Edits to a minibinder against a DUF7674 domain-containing protein

The target was a DUF7674 domain-containing protein from the Acinetobacter calcoaceticus/baumannii complex.

Target sequence: MTNTEEFFERVLREIPELRNFYQDELNYWAPEKPPLTLFMSNFARELLTLNIDNELLIKILNLIELAISSSNDNLSNAVATGFLETLYFNFPKESKESFHSILGEKARDHIDRLASFYG

Starting binder sequence: NSYKEKVEELIAVLESMLEEIKSNPKISEKTKEMVKKINLDDFTGDKKYTDKKYKQILDLLLLLRSVLVKILIKFGGYSSDEVSKNFPLAV

Here is the predicted structure of the unmutated complex.
């Protein structure tokens, strides 16, 4: 995984329902680009409005792990602080422990170091 | 105050909190490395956004502040009163 555009496109390939939101966000901010961390955060919030199954969620978490593992700091920082943090802290409370259990190693380490993964 | 002014004030508070976390000897190097991933540069400068766009930025920055508050209390040796006193939120 090399850049933020690749991250967005790979998530959109798995969840085509997010395509309209993605394009609407770009249009809303035009002619500027959306601030990257905000875009990642809003993308995660939109994902949480969908009914995705556990198998699809695991695929998205694998993409997060690839992005966080990247040597591209712009990509890894925006995915960690924008997408992952928003997804975790807004995940349904009754499912947070299950969600935490399927995080990749680097994503889980990120969440565990911030404060409380249950709280 | 406009949402732009609230964003500017909150960025200043966040920068102060980040500097405290980076210099706090009670906070592990691993936690400091993760905090360094928080990049506020996208929200600074001479950019002109609508009020509604600044509201979206403000909401994200408030989320990031809540993370930094938890780090300061859990790992940094702060009480919630000390965080409020040293890093006041005017918004």
């Amino acid at each position: 995984m090399t850049n933020t555009e690749e991250f967005f496109e790979r998530v959109l390939r798995e969840i085509p329902e997010l395509r309209n939101f993605y394009q609407d966000e770009l249009n809303y901010w035009a002619p500027e680009k959306p601030p990257l961390t905000l875009f990642m955060s809003n993308f995660a919030r939109e994902l949480l409005t969908l009914n995705i199954d556990n198998e699809l969620l695991i695929k998205i978490l694998n993409l997060i792990e690839l992005a966080i593992s990247s040597s591209n700091d712009n990509l890894s920082n925006a995915v960690a602080t924008g997408f992952l943090e928003t997804l975790y802290f807004n995940f349904p409370k009754e499912s947070k422990e299950s969600f935490h259990s399927i995080l990749g190693e680097k994503a889980r380490d990120h969440i565990d170091r911030l404060a409380s993964f249950y709280g | 105050n406009s949402y732009k002014e609230k964003v500017e004030e909150l960025i200043a508070v966040l920068e102060s909190m980040l500097e405290e976390i980076k210099s706090n000897p009670k906070i592990s190097e691993k936690t400091k490395e993760m905090v360094k991933k928080i990049n506020l540069d996208d929200f600074t400068g001479d950019k002109k956004y609508t009020d509604k766009k600044y509201k979206q930025i403000l909401d994200l920055l408030l989320l990031l502040r809540s993370v930094l508050v938890k780090i300061l209390i859990k790992f940094g040796g702060y009480s919630s009163d000390e965080v409020s006193k040293n890093f006041p939120l005017a918004v």

Every structure and binding outcome here came from prediction, and none was measured.

The first design carried D42W, which was predicted to make binding much weaker than in the starting binder, its parent. Binder D42 sat in a loop and only grazed target P35, L36 and T37. With tryptophan, the binder could not be placed reliably on the target. A large ring may not have fitted where the small acid had.

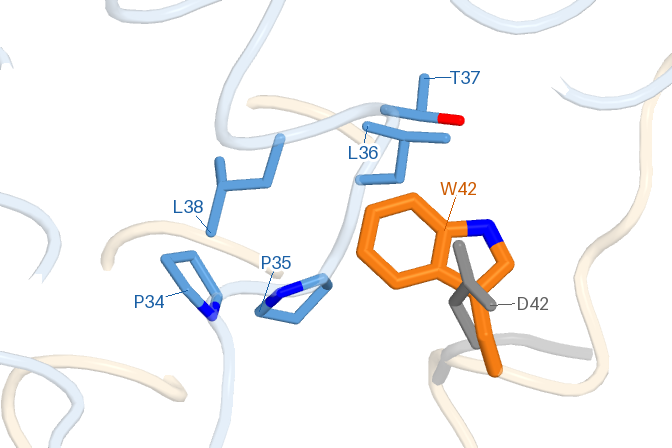
D42W laid onto the parent's pose near target P35, L36 and T37, with the old side chain gray, the new one orange and target residues blue. Here and below, any dashes link polar atoms that lie close in one sampled model; the text follows the consensus of the predictions, so the two can differ.

F43M pushed predicted binding downward. The binder's loop residue F43 had rested against target P35, and the methionine variant had no dependable pose. Aromatic rings stack well on proline, so a flexible chain was plausibly a poor substitute despite being hydrophobic.

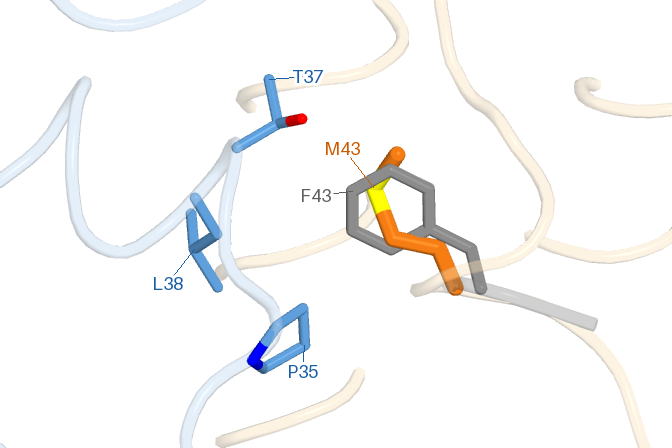
F43M near target P35, T37 and L38.

With K70F and F75W, computed affinity worsened sharply. On the binder's third helix, K70 had brushed target F89, L114 and A115, while F75 lay against A115. The variant's placement was uncertain, so neither enlarged side chain could be singled out.

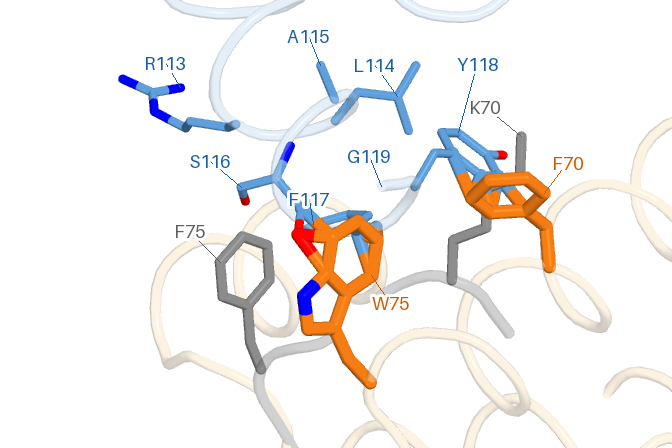
K70F and F75W near target L114, A115 and F117.

In silico, M34Q with K37S lowered affinity greatly. On the binder's second helix, M34 had packed against target D109, H110 and R113, and K37 against N77. No convincing complex emerged. Making one side chain polar and shortening the other may have left that helix too little to hold on with.

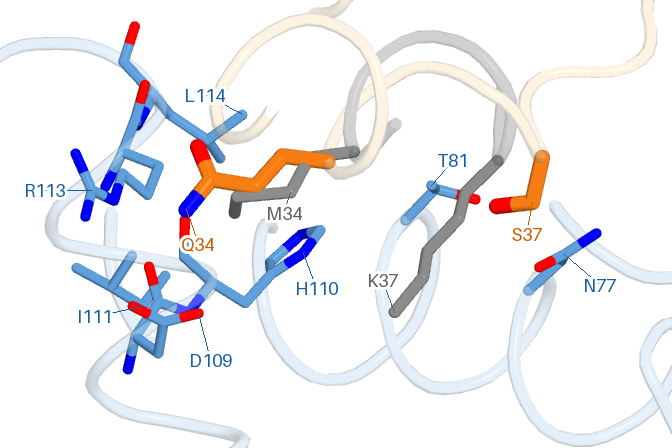
M34Q and K37S laid onto the parent's pose near target N77, H110 and R113.

The modelled grip of the S28Y and K74I variant loosened severely. Binder S28, in a loop, had skimmed target R113, and binder K74, on the third helix, had leaned on A115. The variant had no trustworthy pose, and these modest contacts did not explain the loss.

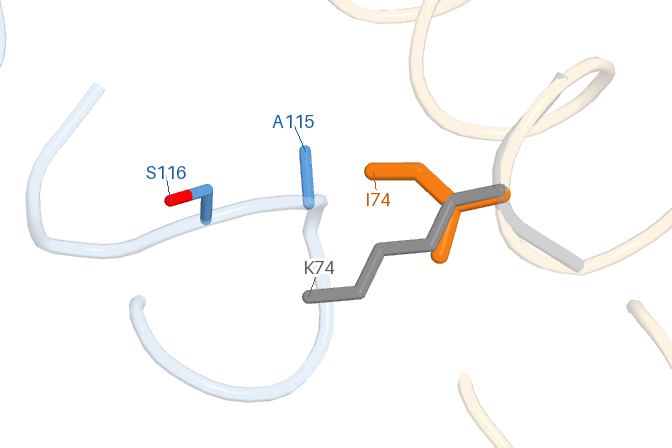
K74I laid onto the parent's pose near target A115 and S116.

Carrying F75I alone, the binder was expected to bind far worse than the parent. The ring of binder F75 had covered target A115, and with isoleucine the binding position became unclear. A shorter, branched side chain may have been unable to reach the same surface.

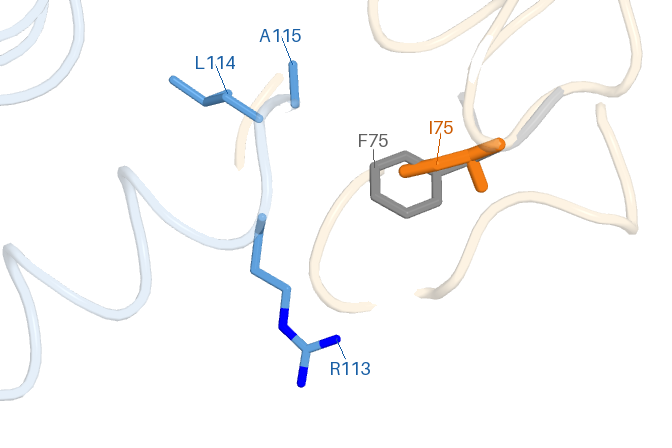
F75I laid onto the parent's pose near target R113, L114 and A115.

K37R was predicted to make binding much stronger. Binder K37 had only packed against target N77. Arginine kept that contact, reached A80, and hydrogen-bonded to N77 and the backbone of S76. The charge was unchanged, so the gain probably came from arginine's broad tip, which can donate hydrogen bonds in several directions. Elsewhere, binder T31 and M34 gained target F117 and binder Y49 gained E32, although binder K52 and K53 lost some contacts at target Y28 and W29. This design became the parent.

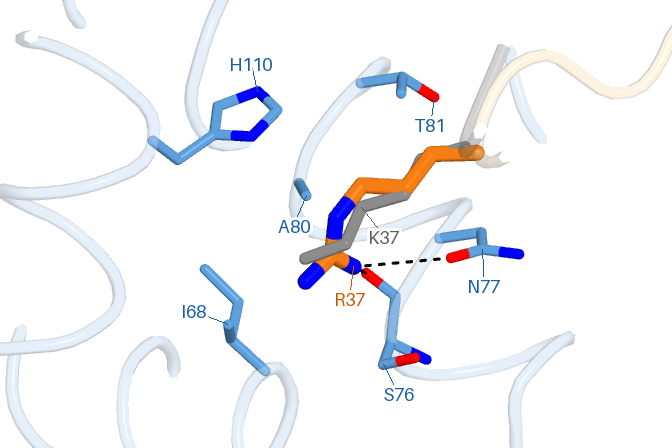
K37R near target S76, N77 and A80.

R37A with K74N drove predicted binding steeply downward. Alanine removed the binder arginine's bonds to target S76 and N77, and asparagine shortened binder K74, which in this parent bonded to the backbone of target G119. No reliable pose remained. Losing the arginine was a likely cause, though it was not tested separately.

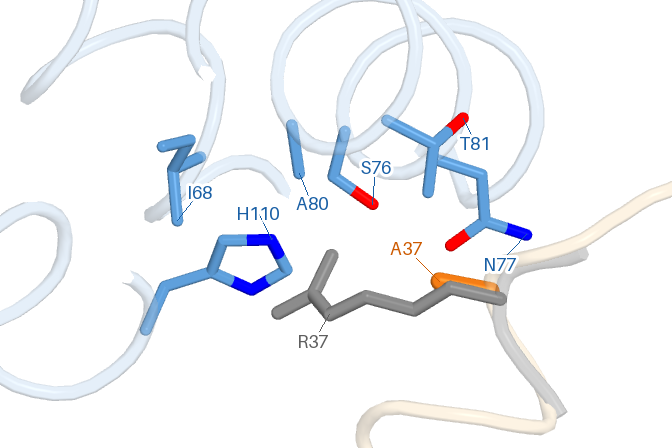
R37A near target S76, N77 and A80.

Next came K30V, M34A and F75K, and computed affinity fell a long way. Binder V30 still touched target R113, without lysine's like charge. Binder A34 kept R113 and L114 but lost H110 and F117, and binder K75 traded packing on F117 for contact with A115 and backbone bonds to D112 and R113. Binder T31 and K70 also left F117, suggesting that uncovering this target ring cost more than the new bonds repaid.

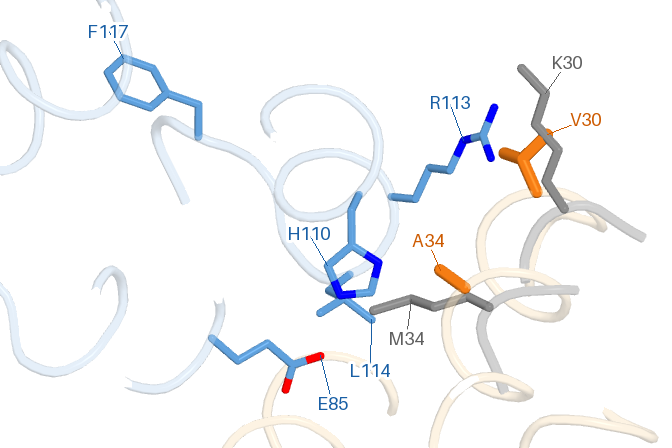
M34A and K30V near target R113, L114 and F117.

In silico, R37K with L60K lowered affinity. Back as lysine, binder position 37 lost its hydrogen bonds and merely touched target N77. On the third helix, binder L60 had packed on target T37 and L38, whereas K60 kept L38, lost T37 and bonded to S41. Undoing the arginine could account for the decline, leaving the effect of L60K uncertain.

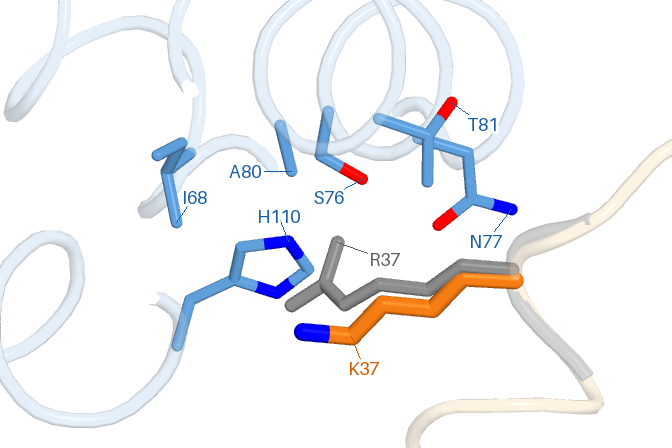
R37K near target S76, N77 and A80.

The modelled grip of the L60F and V67L variant tightened. Binder F60 retained target T37 and L38 and extended to S41. Binder V67 had reached only target L114, while leucine also met F117 and Y118. The binder's loop gained contacts too, F43 with target L38, and K47 and K48 with E32. Both larger hydrophobic side chains seemed to fill the interface better, though their shares could not be separated. This design became the parent.

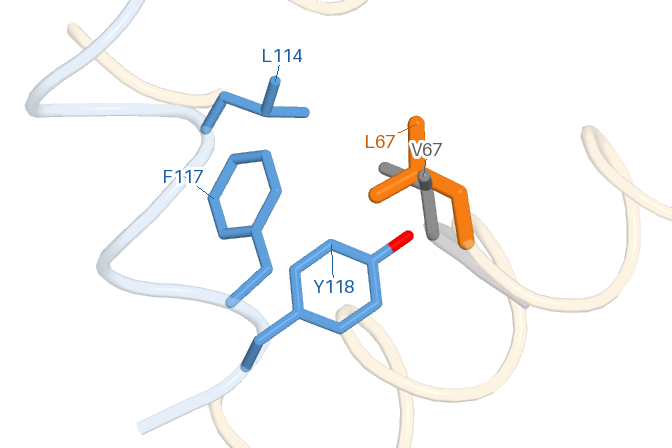
V67L near target L114, F117 and Y118.

Carrying F43S, K53I and K74G, the binder was expected to bind far worse than the parent. Binder F43 had covered target P35 and L38. Binder K53, on the third helix, had lain along target Y28 and W29 and bonded to the Y28 backbone, while binder K74 had packed on F117 and bonded to the S116 backbone. The variant could not be positioned with confidence, perhaps because three separate footholds changed at once.

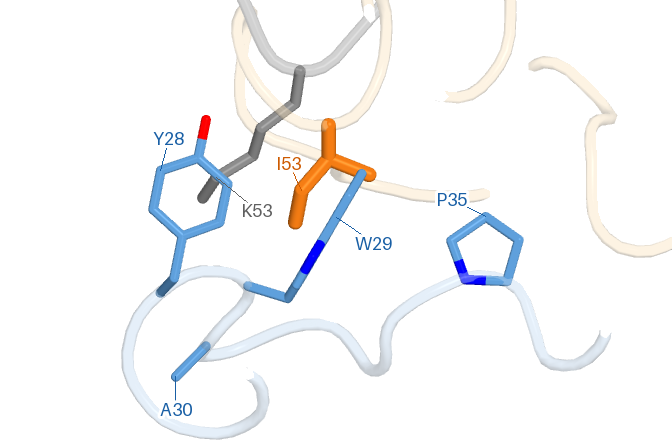
K53I laid onto the parent's pose near target Y28 and W29.

K47Y, Q56H and K74Q together were predicted to make binding much weaker. Binder H56, on the third helix, preserved glutamine's hydrogen bond and packing with target Y28 and added W29. However, binder Y47 lost target E32, as did neighbouring K48, and binder Q74 only grazed S116 and F117. Those losses made the two lysine replacements the likelier causes.

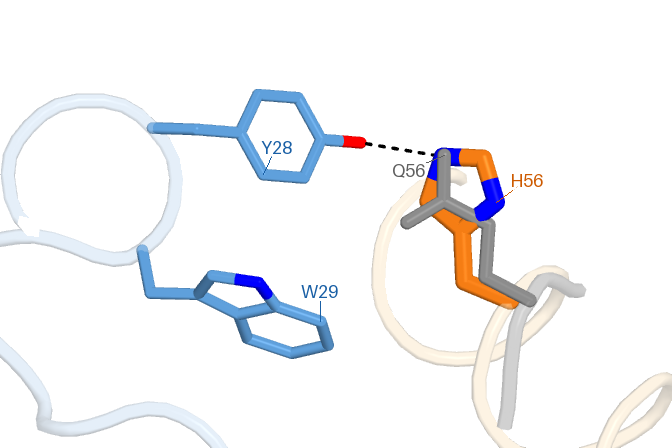
Q56H near target Y28 and W29.

M34T with K47H left predicted binding about where it was. Binder T34 gave up target H110 and L114 but held R113 and F117, and binder H47 hydrogen-bonded to target E32, against which lysine had packed. Either both edits were tolerated or their effects cancelled, and the parent was kept.

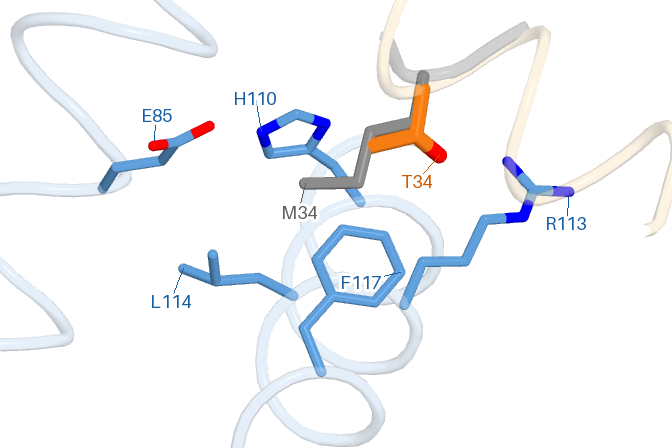
M34T near target H110, R113, L114 and F117.

With F43D, K53L and Q56I, computed affinity worsened greatly, and no credible pose was found. Aspartate put a charge where the binder's ring had met hydrophobic target P35 and L38. The other two side chains could no longer hydrogen-bond to target Y28, as binder K53 and Q56 had. Any of these changes could have mattered.

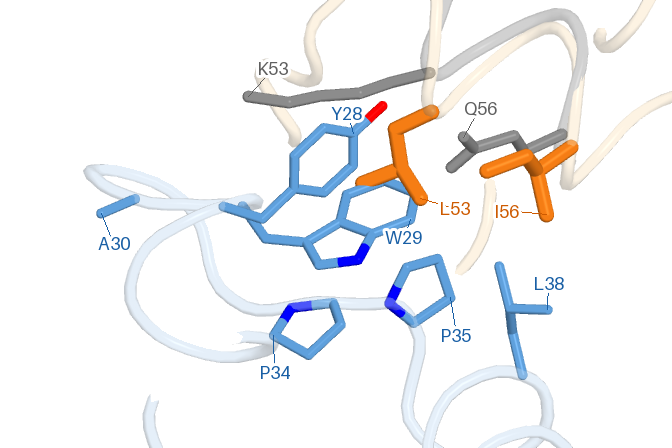
K53L and Q56I laid onto the parent's pose near target Y28 and W29.

In silico, F43I with Q56W cut affinity sharply. Binder F43 had packed on target P35 and L38, and binder Q56 had bonded to Y28, but the variant's placement was unresolved. Removing the ring at 43 again accompanied a loss, although tryptophan might also have crowded Y28.

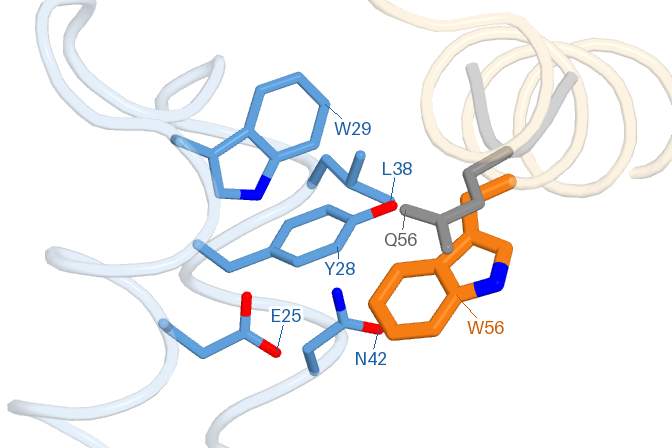
Q56W near target Y28, W29 and L38.

The modelled grip of the K53Q, L64H and F75E variant tightened. Binder Q53 kept lysine's bond to the target Y28 backbone and its packing on Y28 and W29. On the same helix, binder L64 had made no lasting contact, and histidine only brushed target T81. Binder E75 gave up target S116, stayed against F117 and formed a salt bridge with R113. Meanwhile, binder K30 no longer sat close to that arginine's like charge, and binder R37 gained another bond to target S76. Better charge pairing was a plausible reason, though no edit was isolated. This design became the parent.

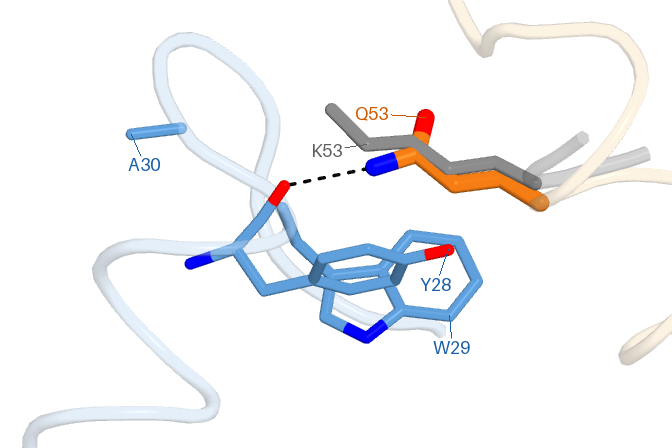
K53Q near target Y28 and W29.

Carrying I57M, L67Y and I71V, the binder was expected to bind about as well as the parent, which was kept. All three third-helix positions retained their target partners: W29 and P35 for 57, L114, F117 and Y118 for 67, and F117 for 71. Despite small contact shifts elsewhere, these sites appeared to accept some variation in size and shape.

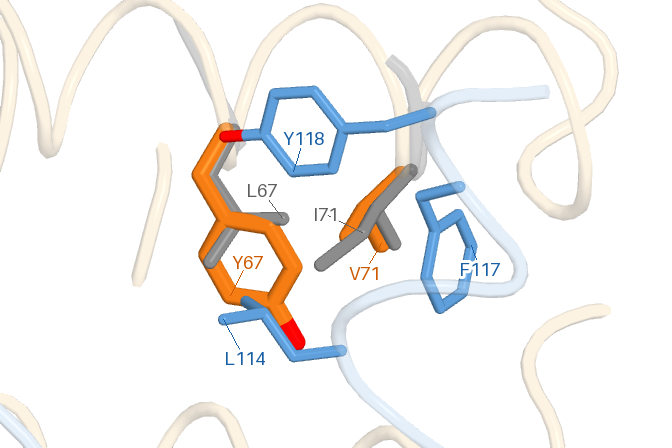
L67Y and I71V near target L114, F117 and Y118.

The best design overall carried K37R, K53Q, L60F, L64H, V67L and F75E. Its interface was modelled with confidence, and it was predicted to bind far better than the starting binder.

Final binder sequence: NSYKEKVEELIAVLESMLEEIKSNPKISEKTKEMVKRINLDDFTGDKKYTDKQYKQILDFLLLHRSLLVKILIKEGGYSSDEVSKNFPLAV

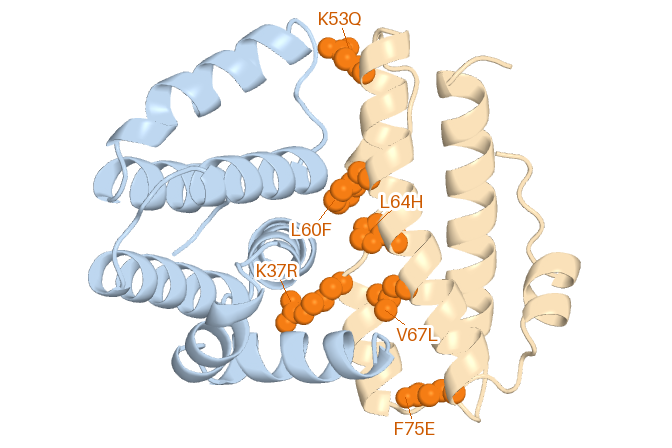
The final complex, with the target pale blue, the binder pale orange and side chains that differ from the start as orange spheres.

Against this target, the predictions favored arginine at binder position 37, hydrogen-bonding to target S76 and N77. It was the only improvement traced to a single edit. They also favored phenylalanine at binder 43, against target P35 and L38, since every design that replaced it fared worse.

The remaining preferences rested mainly on combined edits. Binder 60 suited a large hydrophobic side chain over target T37, L38 and S41, and binder 67 suited leucine or tyrosine against L114, F117 and Y118. Target F117 was best kept covered, with binder 31, 34, 70, 71, 74 and 75 around it. Lysine at 74 supplied both reach and a bond to the target backbone, while glutamate at 75 complemented target R113. Beside target Y28 and W29, the predictions favored polar side chains able both to pack and to hydrogen-bond, such as glutamine at binder 53 and 56. At binder 47, lysine or histidine maintained contact with target E32.

The predictions argued against tryptophan at binder 42, isoleucine at 75 and loss of the ring at 43. Less directly, they discouraged shortening 37 or 74 and putting purely hydrophobic side chains at 53 or 56.